Design review of a minibinder against 2-oxo-4-hydroxy-4-carboxy-5-ureidoimidazoline decarboxylase

The target, a bacterial enzyme, had this sequence: MAEAKPKAALDYLNTTGQAEFEQAIGKLFEKNAWVAARTFEKRPFASLDDLYKAMTEVIFQASPAEQLELILSHPELVGREAVSGTLSSQSQNEQAKAGLTNLSPEEVARFNEYNRAYRSQFGFPFIICARKHHKSTILAAFPVRMQHRRDEEIQIALDEICQILEFRLKDAVESSQ

The starting binder, 64 residues long, had this sequence: MSELIKLLEELLEYKEQGRYPAFYPNGSGSPEFFEFKDEEEADNFIDYLKRLLRRLEKAEEKNQ

Predicted structure:
């Protein structure tokens, strides 16, 4: 049953050693091991939602430099890593579900132009939780996001990363034994 | 922030009228617009904008 898998995963995470915890949670991140390490210090977790909230607290309470590092380590949608096949399996799956792996040449060009403009304006990649959106919604989001101040976009990017982590956590629990 | 609220209000007004047309991302002056294929896609975008607003409001409350 679905409840048995979350309970077993939670029990493991609450009782395992630090190295094993960091390895398991670290798989959810695009680098940035400090998130897992600081989340470990917040054990025990009463539920997977409690674990998720602990991770989001770690992220939003981190220094501005650490937050920017987290944002900068995240791959762009339809970016060089997607074209070269160097995306993590999680990132590749997420982009595929949003319809980003079968784009027309015109759509690819449009994403490239938006990614370039966004990064030029803010100094970091455009981040959106692709699992929640189809490509048309993502394209519509770019001009809306580009109207914000940089400090606002940092907050939004962190929130999008948190949403990505929530899906990844749920996926990891569903695939566990 | 005020531009996001204005856009959201405009899209909600169109939804109330049963219309899901293209929208202009930079207000009335933008030459670019986006068409949604159906009501569900437009609703998903409205929900996305609401989430953006909530995040920015939370950040503003933290500064108080």
């Amino acid at each position: 049953m679905a409840e048995a898998k979350p309970k077993a995963a939670l029990d493991y995470l609450n009782t395992t050693g630090q190295a094993e915890f960091e390895q398991a949670i670290g798989k959810l991140f695009e680098k940035n091991a400090w998130v897992a390490a600081r989340t470990f210090e917040k054990r025990p977790f009463a539920s997977l939602d409690d674990l998720y909230k602990a991770m989001t607290e770690v992220i939003f309470q981190a220094s501005p430099a650490e937050q920017l590092e987290l944002i900068l380590s995240h791959p762009e949608l339809v970016g060089r890593e997607a074209v070269s096949g160097t995306l993590s399996s999680q990132s590749q799956n997420e982009q595929a579900k949003a319809g980003l792996t079968n784009l027309s040449p015109e759509e690819v060009a449009r994403f490239n132009e938006y990614n370039r403009a966004y990064r030029s304006q803010f100094g970091f990649p455009f981040i959106i939780c692709a699992r929640k959106h189809h490509k048309s919604t993502i394209l519509a989001a770019f001009p809306v996001r580009m109207q914000h101040r940089r400090d606002e976009e940092i907050q939004i990017a962190l929130d999008e990363i948190c949403q990505i982590l929530e899906f990844r956590l749920k996926d990891a629990v569903e695939s566990s034994q | 922030m005020s531009e996001l609220i204005k856009l959201l209000e405009e899209l909600l007004e169109y939804k109330e009228q049963g219309r899901y047309p293209a929208f202009y991302p930079n207000g009335s002056g933008s030459p670019e617009f986006f068409e949604f294929k159906d009501e569900e896609e437009a609703d998903n975008f409205i929900d996305y904008l609401k989430r953006l607003l909530r995040r920015l409001e939370k950040a503003e409350e933290k500064n108080q």

The site was mostly helical. The binder's second helix lay along it, with F45 against target T137, A140 and A141, Y48 among target I128, H133, A141 and R145, and L52 and L56 around target I156. Binder R51 and R55 formed salt bridges with target D159. Binder loop residues, including F23, P25, N26 and F34, covered the target stretch from L139 to Q147, while binder E32 reached target R110 and Y114.

Nothing here was measured: every structure and outcome was computed, and all effects on binding are predictions. Each round made one or two replacements in the binder and was compared with the reference, meaning the best design up to that point.

Round 1. A59M scored above the starting design and became the reference. Near the end of the second helix, alanine had reached only target Q155, whereas methionine also lay against D151 and E152. Binder R55 stopped resting against target D159. The gain probably came from the longer, flexible side chain, which can cover the carbon portions of polar residues without adding charge to an acidic patch.

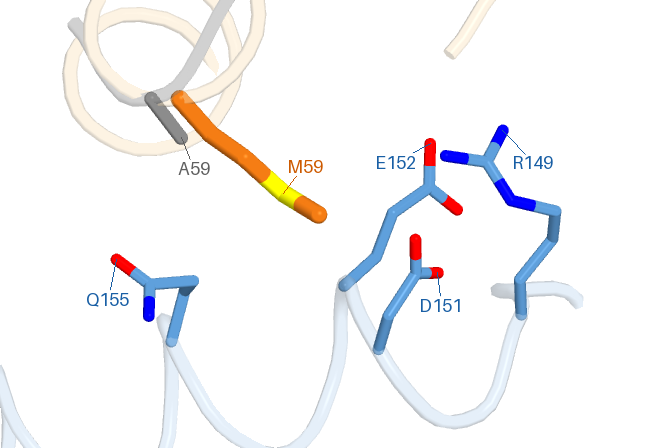
A59M is shown near target D151, E152 and Q155, with the old side chain in gray, the new one in orange and target residues in blue. Only one of the repeated predictions is pictured each time, with dashes for its possible hydrogen bonds; the description keeps to bonds found in a majority of the models.

Round 2. R51F and L52M, both in the second helix, together ranked lower than the reference and were dropped. Phenylalanine stayed against target D159 and Q163 but could make neither arginine's salt bridge to the former nor its hydrogen bond to the latter. Methionine kept leucine's partners, target R145 and I156. Elsewhere, binder Y48 gained a hydrogen bond to target E160, and binder R55 traded target I156 for D159. Losing the polar bonds at 51 plausibly outweighed relief from the like charge of target K132, though the pair left the cause open.

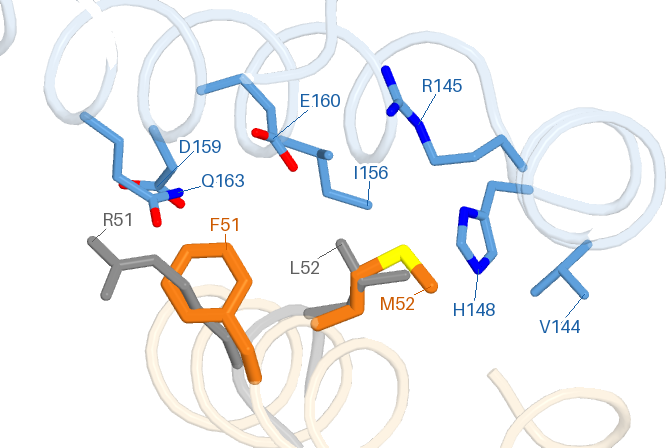
R51F and L52M are shown with target R145, I156, D159 and Q163.

Round 3. R51Y alone also scored below the reference and was set aside. The binder adopted a different pose, with tyrosine against target V144 instead of D159 and Q163. Both aromatic replacements at 51 had removed the positive charge, which suggested that the salt bridge helped hold the helix in place.

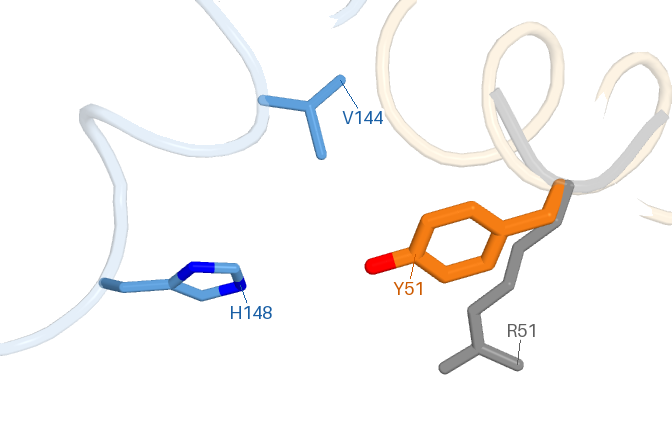
R51Y is shown near target V144 and H148, with the old binder laid onto the new pose.

Round 4. With L4Q, in the first helix, the design ranked lower, and leucine stayed. It had only grazed target V144 and H148, while glutamine settled against V144 and hydrogen-bonded to H148. These added contacts did not explain the decline. Leucine may have supported the binder's own fold, or the polar amide may have been costly to shield from water beside a valine.

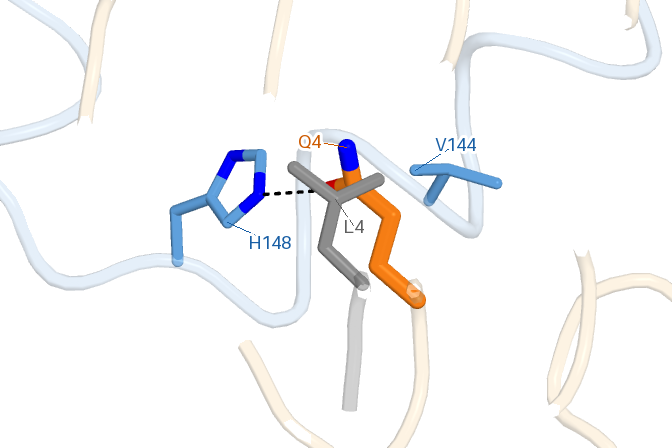
L4Q is shown beside target V144 and H148.

Round 5. L12I with L52M scored about level with the reference, and neither was adopted. Position 12, in the first helix, made no lasting contact with the target as either residue. Methionine at 52 kept target R145 and I156 and added V144 and H148, while binder R55 lost I156. The wider reach brought no net benefit in this pairing, but the result hinted that R51F had been the liability in round 2.

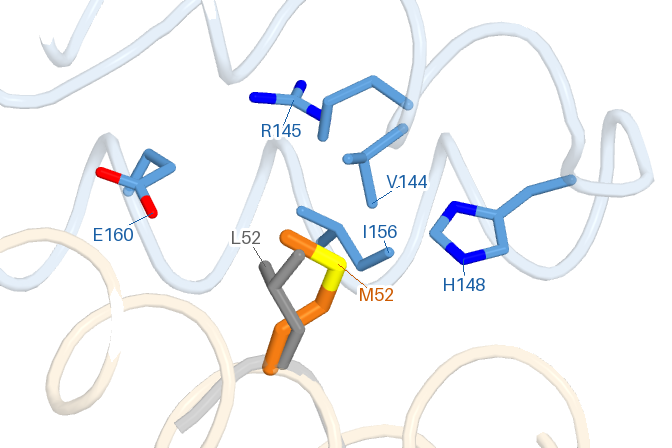
L52M is shown among target V144, R145, H148 and I156.

Round 6. S2E and L11M left the ranking essentially unchanged and were not kept. Both sat in the first helix, without consistent target contact before or after. Elsewhere, binder F34 met target Y114, and binder N44 formed hydrogen bonds to target H133 and the backbone of K132, with no evident reward.

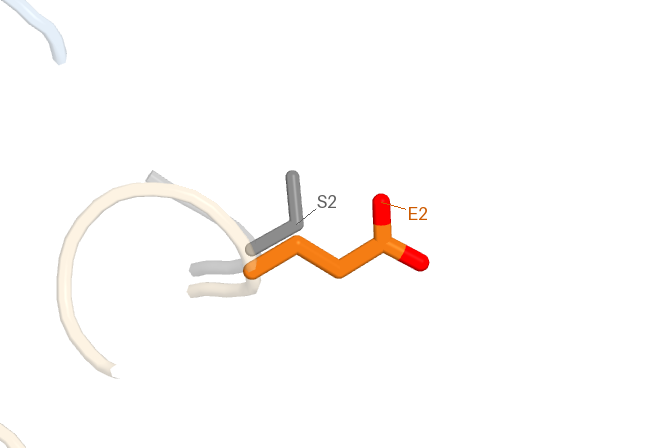
S2E is shown, with no target residue close enough to be drawn.

Round 7. P25W ranked alongside the reference, so proline remained in the loop. Proline had rested on target P143; tryptophan instead lay against Y114 and M146, with a backbone hydrogen bond to Y114. Binder F36 reached target S136, the N44 hydrogen bonds of round 6 reappeared, and binder E60 was no longer near the like charge of target E152. The large ring seemed to exchange one useful surface for another.

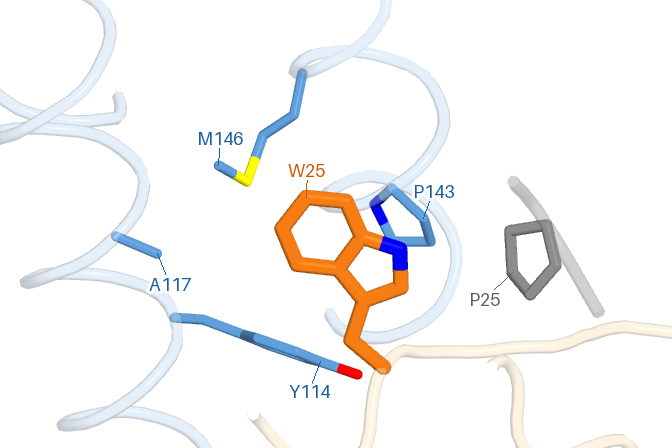
P25W is shown with target Y114, P143 and M146, the old binder being laid onto the new pose.

Round 8. L56D scored far below the reference and was discarded. In the second helix, leucine had fitted against target H148, E152 and I156. Aspartate hydrogen-bonded to H148 but gave up that nonpolar fit and put a negative charge beside E152. Lost hydrophobic cover and charge repulsion probably acted together, and the easing of binder E60's own approach to target E152 did not compensate.

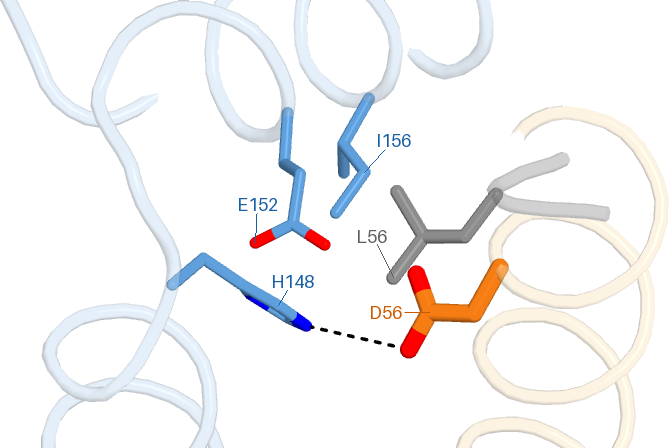
L56D is shown with target H148, E152 and I156.

Round 9. N44I combined with L52M ranked higher, and both entered the reference. Asparagine at 44, in the second helix, had held no persistent contact in the previous reference, whereas isoleucine lay against target H133 and T137. Methionine at 52 added target H148 to R145 and I156, and binder F36 also reached T137. In exchange, binder L49 loosened from target V144, R55 left I156, and R51 lost its hydrogen bond to Q163. Because the round 5 pair containing L52M had been neutral, new hydrophobic contact at 44 was the likelier source of the gain, but N44I was never tested alone.

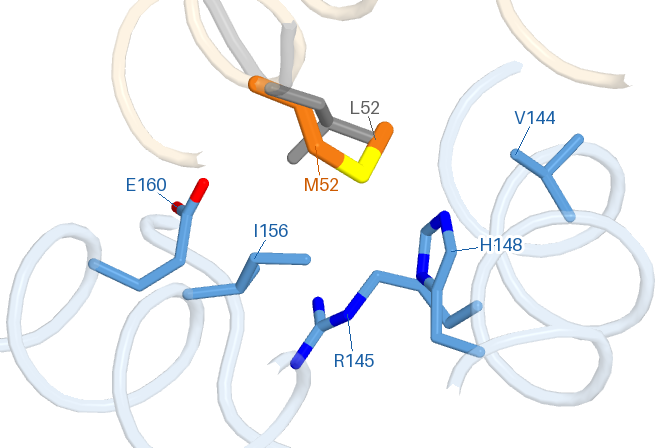
L52M is shown with target V144, R145, H148, I156 and E160.

Round 10. F23V scored much the same as the new reference and was not carried forward. The loop phenylalanine had touched target A140 and V144, and the shorter valine maintained neither contact. The ring therefore appeared dispensable, perhaps because binder F34 and F45 also covered target A140.

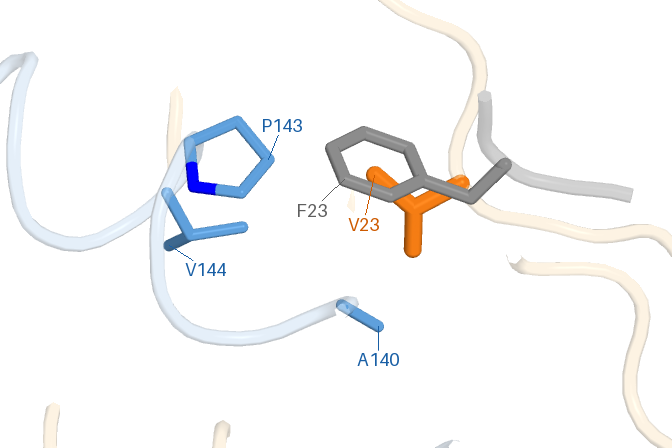
F23V is shown near target A140, P143 and V144.

Round 11. A22P and N63Q together scored above the reference and were both retained. Loop position 22 had no regular target partner as alanine or proline. At the end of the second helix, glutamine just brushed target R149 and D151, which asparagine had not. Binder N26 gained contact with target P143, and binder I44 with target H134. Proline may have stiffened the loop in a favorable shape, but the direct contacts explained little, and neither replacement could be credited separately.

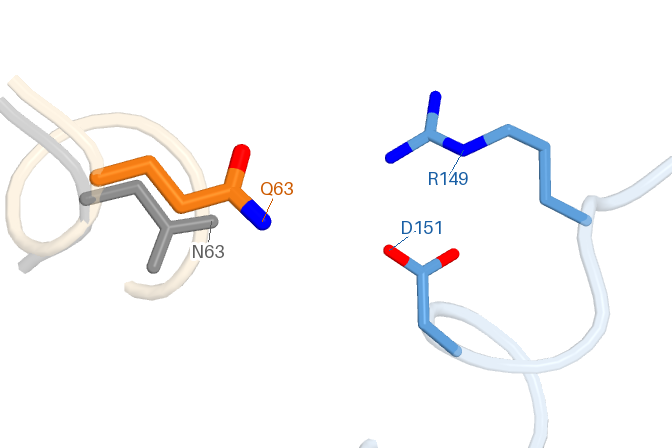
N63Q is shown near target R149 and D151.

Round 12. M52A ranked lower, and methionine was kept. It had filled the space between target R145, H148 and I156, whereas alanine made only a glancing contact with I156. Binder Y48 settled against target R145, R55 returned to D159, and R51 regained its hydrogen bond to Q163, without making up the loss. Since leucine had also served here, the position seemed to need nonpolar bulk more than methionine in particular.

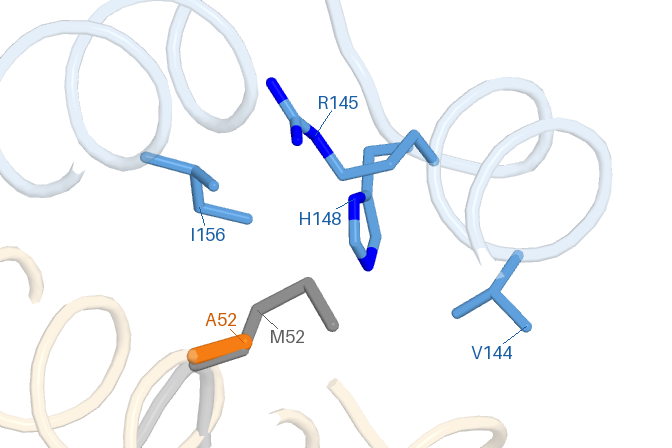
M52A is shown among target V144, R145, H148 and I156.

Round 13. I44F fell below the reference in score and was not adopted. Phenylalanine kept target H133 and T137 but exchanged H134 for K132, and binder N26 lost target P143. The broad, flat ring may have fitted this stretch less well than compact isoleucine, so a larger hydrophobic residue was not automatically an advantage.

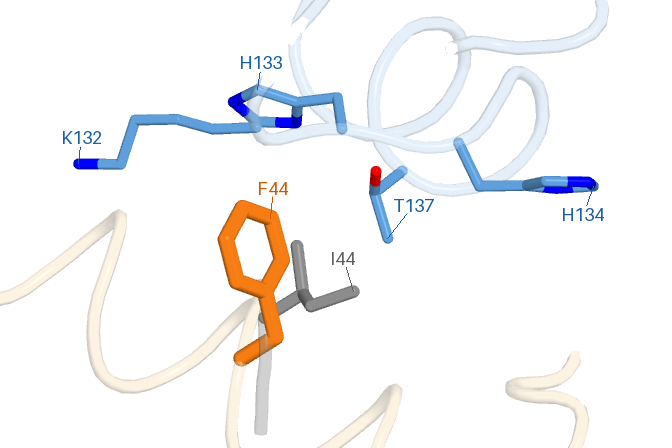
I44F is shown against target K132, H133, H134 and T137.

Round 14. R55N ranked neither clearly higher nor lower, and arginine stayed. By this stage the arginine, in the second helix, lay against target F60 and Q155 without its original salt bridge. Asparagine hydrogen-bonded to Q155 and touched D159, apparently an even trade. Binder N26 again lost target P143, which made that loss a weak explanation for round 13.

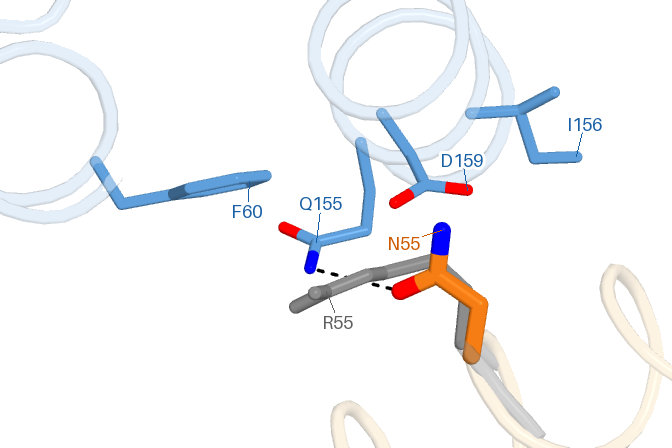
R55N is shown with target F60, Q155, I156 and D159.

Round 15. E32H with L49F scored below the reference, and both were dropped. In the loop, histidine preserved the hydrogen bond to target Y114 but lost glutamate's salt bridge to R110. In the second helix, phenylalanine pressed against target V144, which leucine had only skimmed. Binder E41 gained target T137, but binder M52 and L56 both lost target H148, and N26 lost P143. The missing salt bridge, crowding by the new ring, or both could have been responsible.

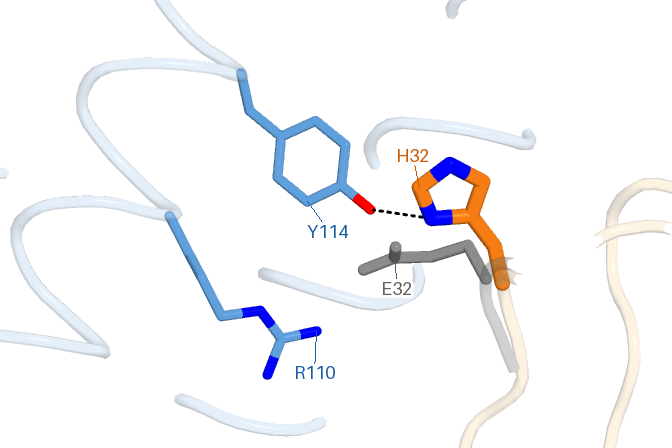
E32H is shown with target R110 and Y114.

The best design overall came from round 11 and carried A22P, N44I, L52M, A59M and N63Q. It ranked far higher than the start, with a confidently predicted interface.

Its sequence was: MSELIKLLEELLEYKEQGRYPPFYPNGSGSPEFFEFKDEEEADIFIDYLKRMLRRLEKMEEKQQ

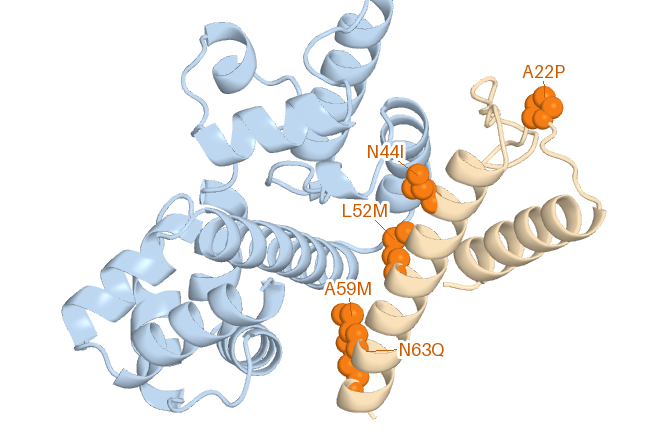
The whole final complex is shown with the target in pale blue, the binder in pale orange and the side chains that differ from the start as orange spheres.

For this target, the predictions favored nonpolar side chains along the binder's second helix: isoleucine at 44 against target H133, H134 and T137, methionine or leucine at 52 and leucine at 56 around target H148 and I156, and methionine at 59 over target D151, E152 and Q155. They also favored arginine at 51, opposite target D159, and were consistent with keeping glutamate at 32, opposite target R110. Binder F34, F45 and Y48 covered the surface around target A140 and A141, but their importance went untested. P22 and Q63 were supported only as a pair, while positions 23, 25 and 55 each tolerated the one alternative tried.

Above all, the predictions argued against aspartate at 56, beside target E152. They also disfavored aromatic rings at 44 and 51, alanine at 52, glutamine at 4, and histidine at 32 combined with phenylalanine at 49. At 4 and 56, a new hydrogen bond to target H148 was no substitute for leucine.